# Designing a minibinder against ribosomal protein eL22

The target was the large ribosomal subunit protein eL22.

Target sequence: MAVKPVSTPKAAKRVFKIDCSLPLGDSIFDMDNFQQYIASRIKVNGKTANLGEDIVVEADGDFLNVTTTIAFSKRYLKYLTKKFLKKNNFRDYMRVSATGSYTYTIKYFDLEGGDEEFEGEEEEN

Starting binder: SEDEEIEAAFVALMEELVEEYGPQVLEEYPDLSAEDQVDVLMQILLPILFEKFPDLTQDQEDRYTDMIHEAAKARMEELRQ

A model of the two together, with the target as the first chain:
Amino acid sequence: MAVKPVSTPKAAKRVFKIDCSLPLGDSIFDMDNFQQYIASRIKVNGKTANLGEDIVVEADGDFLNVTTTIAFSKRYLKYLTKKFLKKNNFRDYMRVSATGSYTYTIKYFDLEGGDEEFEGEEEEN
Amino acid sequence: SEDEEIEAAFVALMEELVEEYGPQVLEEYPDLSAEDQVDVLMQILLPILFEKFPDLTQDQEDRYTDMIHEAAKARMEELRQ
């Protein structure tokens, strides 16, 4: 079996955005911590955390931008964002919603009419 | 119902994938914590699964992501004993 020895193919440049304006405006959200968390958790090709030039994580005002030139899953970014919210005890009050093809927005729950019970959590480990 | 059929198909594929990829994550990253290994597994599984099921609502995607996360945790716990 001839397996291509390989570099990961470049993909079209893409910018994924996370709009953090609401929690930043309320001073309960630390963009530097969020940026560091996301950057540390993204794996290139599933093997090694090596962002290099293939994936760049930058804060731009109230947005966290993830710029990619290789294949990257928008849903993994959502997963990491939700995990960050849980680690910081924000999950009871905030949700992550897709608001564009490449954009997520962090919003507050509407306590009565908005969200269901979006919690794959557990109490004590 | 149609939603129950979609979920059953999703769960079946999810279980196949955690069985296949869990051992690979353990072998490739034996020194990572359990939590970190689960994150690697999630990064692998999410694009595969949601490419196969592209027409889900946001609520379905969120619930299914939680199912994947729980299955990945259970699989890595099993493999680590």

All structures and binding effects described here were predicted by computation, and none was measured.

## Helix 2 and the target's R41, K43 and Y79

The first trial changed D to N at position 36, in the binder's second helix, and the variant showed far poorer predicted binding. D36 had formed a salt bridge with the target's R41, whereas N36 held no lasting contact and the binder docked differently. Asparagine is about the size of aspartate but neutral, so the charge probably mattered. The starting design remained the parent sequence, the best so far and the basis for the next mutation.

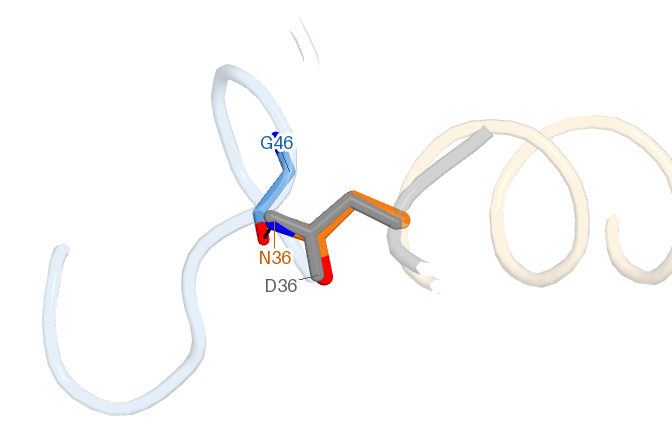
D to N at position 36 near target G46, with the old binder laid onto the new pose (old side chain gray, new one orange, target residues blue). In every panel, a dashed line is a polar contact in that particular model; the text counts only contacts that most of the models share.

With M to R at position 42, also in helix 2, the binder was predicted to fall far short of the parent sequence. M42 had rested against the target's Y79, and the variant could not be docked with confidence. A positive side chain plausibly suited neither that aromatic contact nor a surface already rich in lysine and arginine.

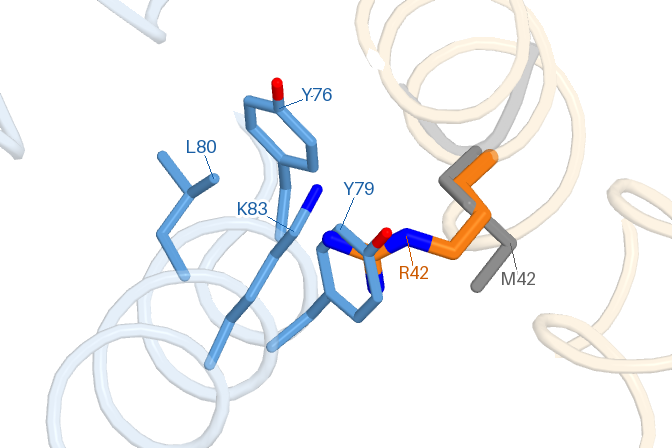
M to R at position 42, laid onto the earlier pose beside target Y76, Y79, L80 and K83.

Swapped into the parent sequence, V to I at position 40 boosted predicted binding. V40 had touched only the target's K43, while I40, one carbon larger, also reached G46. Binder Y29 gained contact with target N45, and binder E35 formed a salt bridge with R41. The extra carbon probably filled a little spare room against this target loop, and the mutation was carried forward.

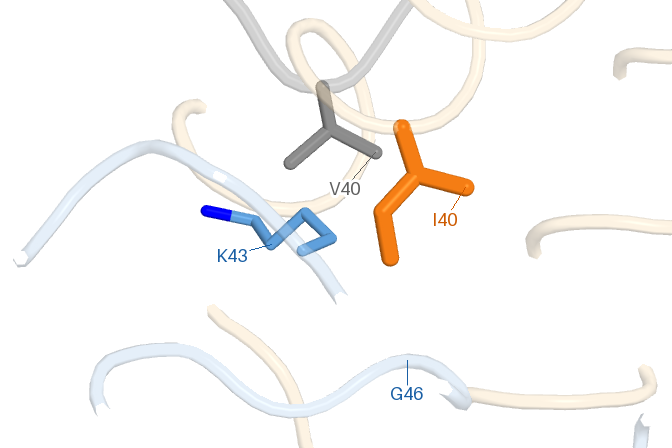
V to I at position 40, with target K43 and G46.

## Helix 3 and the target's R75 and A98

The computed outcome for E to D at position 35 together with Q to Y at position 58 was a large loss against the parent sequence. Binder E35, in helix 2, had paired with the target's R41 and K83. Binder Q58, in helix 3, had lain against target A98 and hydrogen-bonded to its backbone. The variant had no reliable placement, and either the shorter acid or the bulky ring could have been responsible.

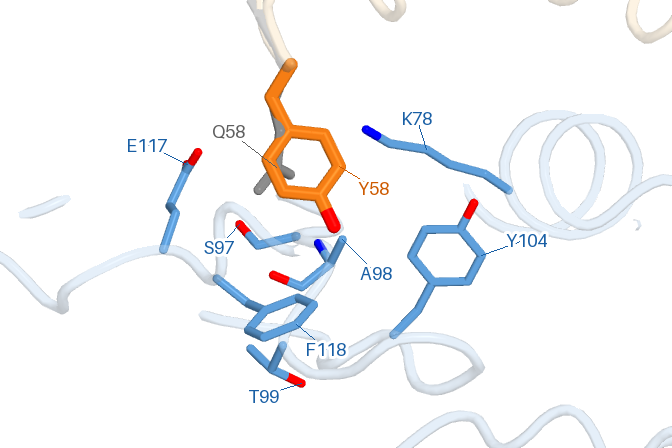
Q to Y at position 58, laid onto the earlier pose near target K78, S97 and A98.

For E to Y at position 61, in helix 3, the model expected binding to fall steeply. The tyrosine still lay against the target's R75 but could not replace the glutamate's salt bridge. The binder shifted, and its Q58 lost hold of target A98, suggesting that the charge pair had helped position this helix.

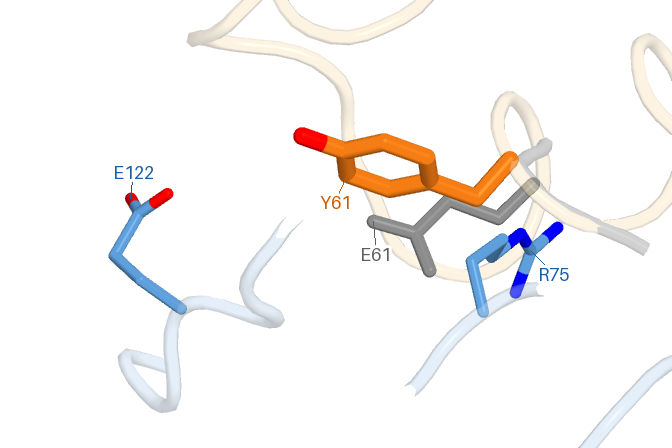
E to Y at position 61, with target R75 and E122.

## The patch around the target's Y76 and Y79

The variant with L to W at position 46, in helix 2, showed much weaker predicted binding. L46 had nestled against the target's Y76 and Y79, and with tryptophan no convincing complex emerged. The double ring was probably too large for the space.

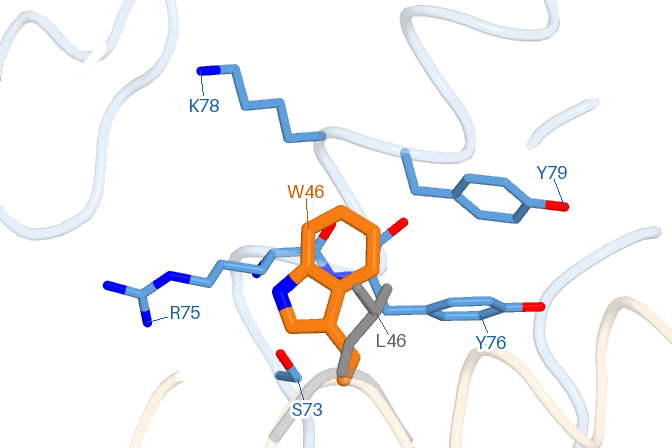
L to W at position 46, laid onto the earlier pose among target R75, Y76 and Y79.

Assessed with M to L at position 42, the binder badly underperformed the parent sequence in the model. M42 by then touched both target tyrosines, Y76 and Y79, yet this conservative mutation left the docking uncertain. Hydrophobicity alone was evidently not enough, and methionine's flexible, unbranched chain may have fitted where a forked one could not.

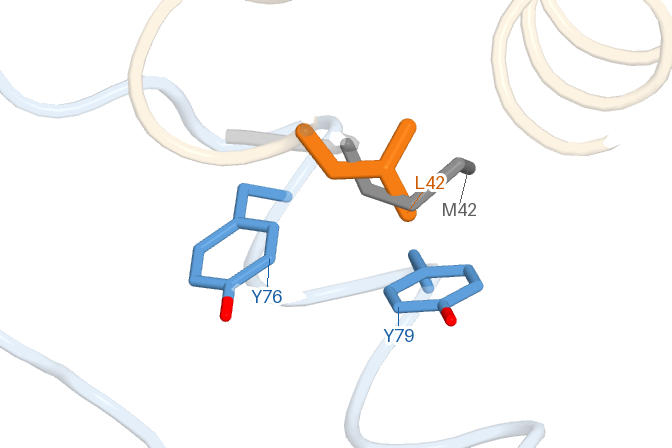
M to L at position 42, with target Y76 and Y79.

Introduced together into helix 2, D to E at position 39 and F to E at position 50 severely impaired predicted binding. E39 kept the aspartate's links to target Y79 and K83 but lost its salt bridge with R41. E50 touched target R75, as the phenylalanine had, and added a hydrogen bond to S73. The binder shifted, separating its L46 from target Y79 and its D66 from K82. Neither mutation could be blamed alone, but an added negative charge did not guarantee a gain on this basic surface.

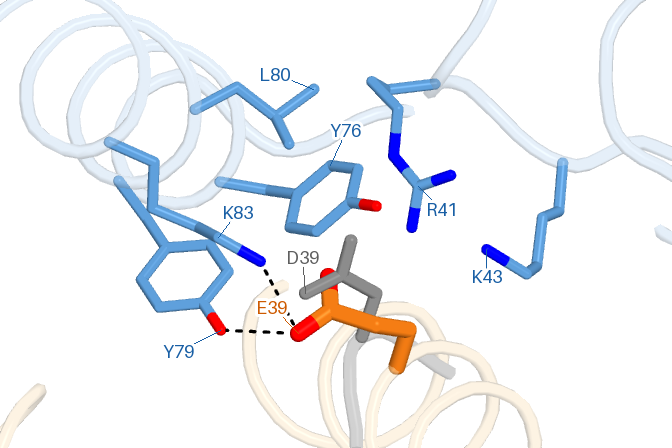
D to E at position 39, with target R41, Y79 and K83.

Relative to the parent sequence, the predicted outcome for F to Y at position 50 was a heavy loss. F50 had leaned on the target's R75, whereas Y50 met Y79 in a displaced pose. Tyrosine adds only a hydroxyl, so this site may have had little tolerance for a polar tip.

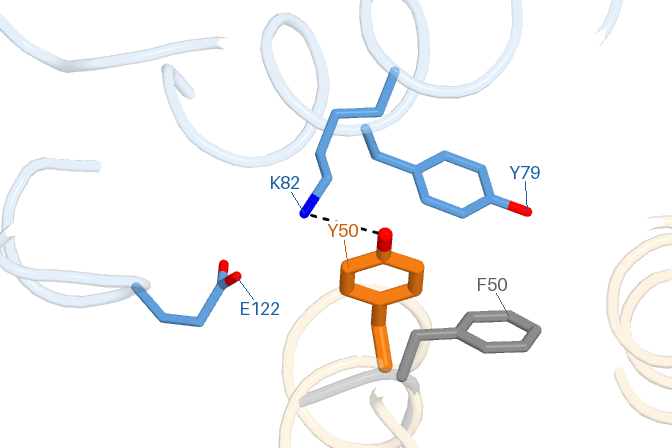
F to Y at position 50 near target Y79 and K82, with the old binder laid onto the new pose.

With H to F at position 69, in helix 3, the model expected binding to drop sharply. H69 had both touched and hydrogen-bonded to the target's Y79. Phenylalanine, which lacks the ring nitrogens for that bond, made no stable contact, and the binder adopted another pose. The hydrogen bond may have helped orient the interface.

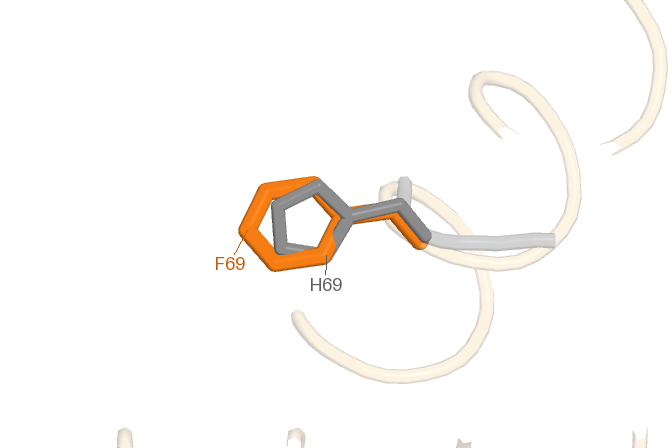
H to F at position 69, with the old binder laid onto the new pose and no target residue close enough to draw.

## The binder's loop and the target's K43 and K78

The variant with Y to D at position 29, in the loop before helix 2, showed better predicted binding. Y29 had rested on the target's N45 and G46, while D29 formed a salt bridge with K43. As the pose adjusted, binder E28 also paired with K43 and binder D39 gained contacts with Y76 and K83, although binder E35 let go of R41 and binder D36 of K43. Two acids beside the lysine apparently outweighed those losses, and this variant became the parent sequence.

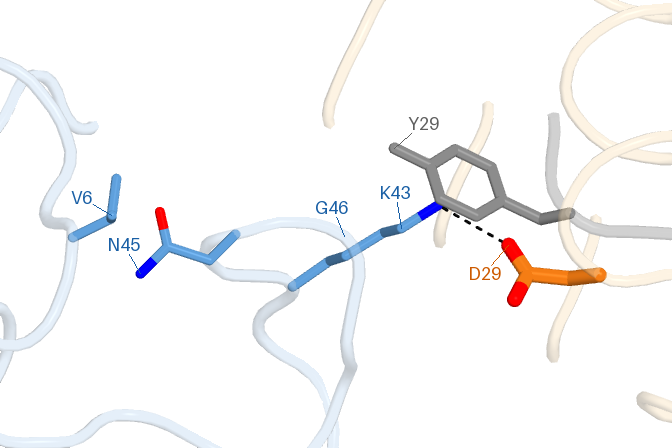
Y to D at position 29, with target K43, N45 and G46.

Carrying Q to I at position 58, the binder was predicted to underperform the parent sequence. The glutamine's packing and backbone hydrogen bond at target A98 disappeared, and isoleucine only grazed K78. An exposed backbone group on a strand needs a polar partner, which likely explained the decline.

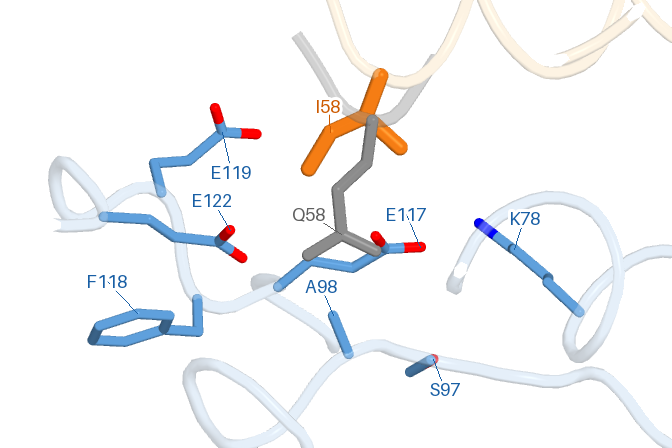
Q to I at position 58, with target K78, S97 and A98.

Placed together in the parent sequence, L to I at position 46 and Q to E at position 58 strengthened predicted binding. I46 touched the same target residues as leucine had: R75, Y76 and Y79. E58 kept the contacts with target A98, reached S97 and added a salt bridge with K78, while binder T65 settled against Y79. The new charge pair offered a plausible explanation, but neither mutation was tested alone. Both were carried forward.

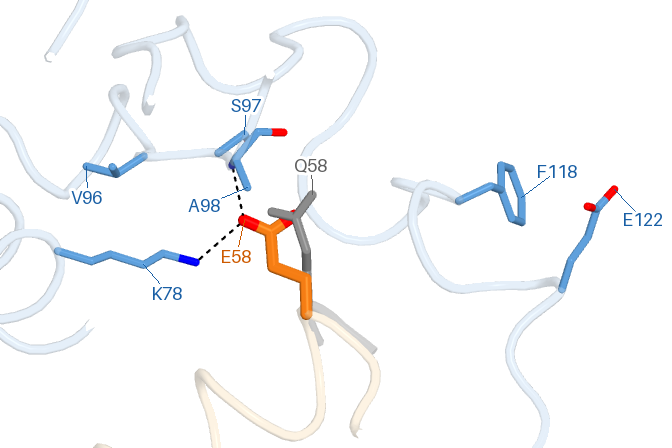
Q to E at position 58, with target K78, V96, S97 and A98.

## Helices 2 and 3 across the target's aromatic and basic face

For M to F at position 42, the computed outcome was a large loss relative to the parent sequence. F42 still met the target's Y76 and Y79, but the binder moved. Its E28 and D29 lost their salt bridges with target K43, which paired with binder D36 instead, and its E35 parted from K87. Like arginine and leucine, the rigid ring apparently could not reproduce methionine's fit.

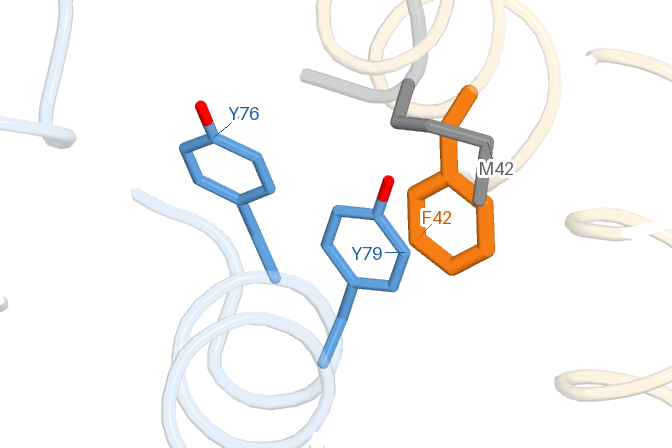
M to F at position 42, with target Y76 and Y79.

For E to I at position 58 combined with H to L at position 69, the model expected a steep fall in binding. I58 gave up the salt bridge with target K78 and the contacts with S97 and A98. L69 still touched target Y79 but without histidine's hydrogen bond, and binder T65 lost that tyrosine. The blame could not be divided, though both mutations echoed earlier losses from removing polar groups at these positions.

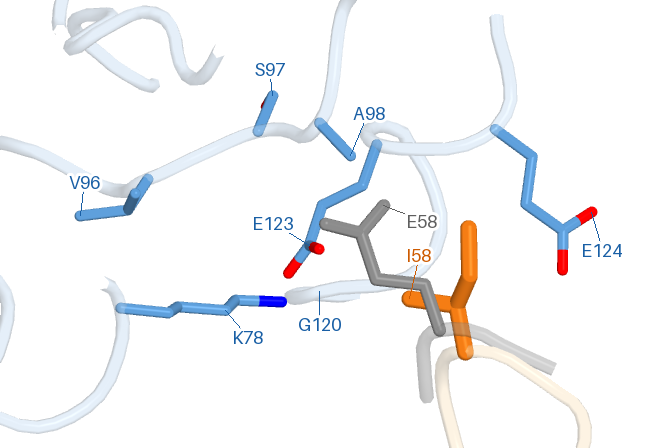
E to I at position 58, with target K78, S97 and A98.

The variant with E to L at position 35 and D to Y at position 66 showed poorer predicted binding. E35 had formed salt bridges with the target's K83 and K87, while L35, in a shifted pose, made only a backbone hydrogen bond to R41. In helix 3, D66 had merely brushed target K82, and Y66 found no consistent partner. The lost salt bridges were the likelier cause, though the trial did not isolate them.

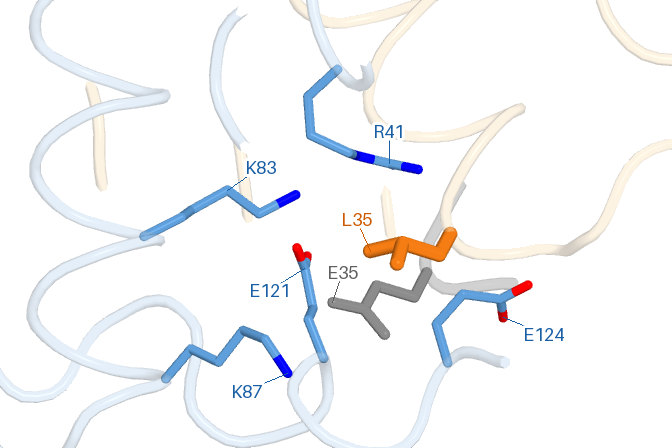
E to L at position 35, with target R41, K83 and K87.

Assessed with I to V at position 46, the binder fell behind the parent sequence in predicted binding. Valine kept the target's R75 and Y76 but no longer reached Y79. Together with the tryptophan result, this suggested a space suited to a medium-sized side chain.

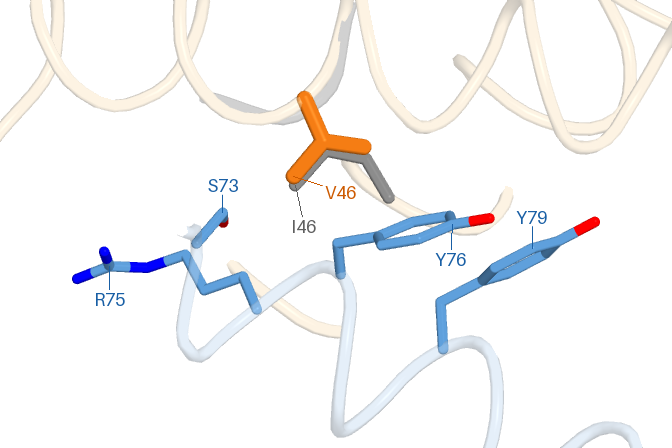
I to V at position 46, with target R75, Y76 and Y79.

Swapped into the parent sequence, D to N at position 59 left predicted binding about the same. Neither side chain at this helix 3 position held a steady contact with the target, so unlike at position 36, there was no salt bridge to lose. The mutation was not kept.

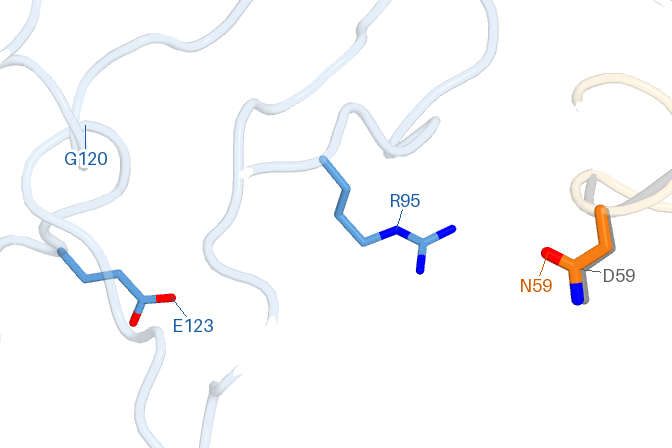
D to N at position 59, with target R95, G120 and E123.

The predicted outcome for Q to V at position 43, in helix 2, was a large loss against the parent sequence. Binder Q43 had touched the target's I42, K43 and Y76 and hydrogen-bonded to the backbone of K43. Valine lost both that bond and the I42 contact. The binder slid, and although its E35 and D36 gained salt bridges, its E28 and D29 lost theirs with target K43. The glutamine's long, polar side chain had probably held this region in register.

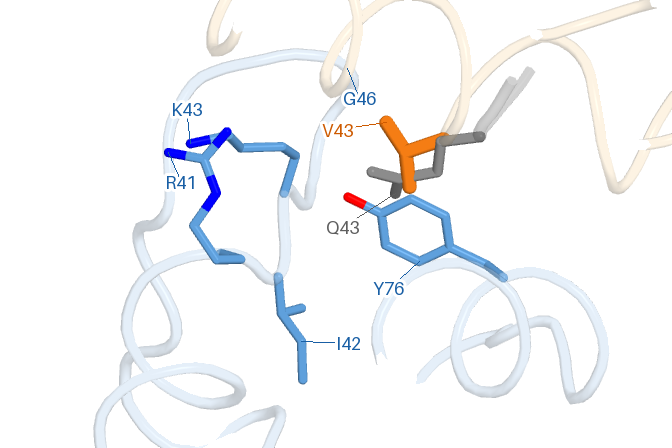
Q to V at position 43, with target I42, K43 and Y76.

## What this target wants from a binder

The best design carried four mutations: Y to D at position 29, V to I at position 40, L to I at position 46 and Q to E at position 58. Its interface was modelled with confidence, and its predicted binding was far better than that of the starting design.

Final binder: SEDEEIEAAFVALMEELVEEYGPQVLEEDPDLSAEDQVDILMQILIPILFEKFPDLTEDQEDRYTDMIHEAAKARMEELRQ

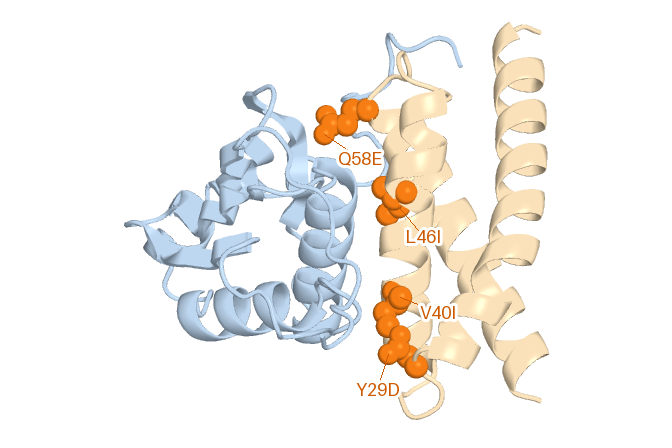
The whole final complex, with the target pale blue, the binder pale orange and the side chains that differ from the start as orange spheres.

The predictions favored a closely fitted hydrophobic center on helix 2. Binder position 42 preferred methionine against the target's Y76 and Y79, and position 46 suited a medium aliphatic side chain, leucine or isoleucine. Isoleucine at position 40 covered target K43 and T48, and phenylalanine at position 50 rested on R75.

Around that center, the model favored acids placed to meet the target's basic residues. Binder E28 and D29 paired with target K43, binder E35 with K83 and K87, and binder D36 and D39 with R41. On helix 3, binder E58, E61 and D62 engaged target K78, R75 and K82. Hydrogen bonds appeared to set the alignment, running from binder Q43 and E58 to the target backbone and from binder D39 and H69 to target Y79.

The predictions argued against neutralizing acids that held salt bridges, replacing those hydrogen-bonding residues with hydrophobic ones, and putting too much or too little bulk against the two tyrosines. Even mild mutations at positions 42 and 50 carried a large predicted cost, whereas the charge at position 59, which had no steady partner, made little difference.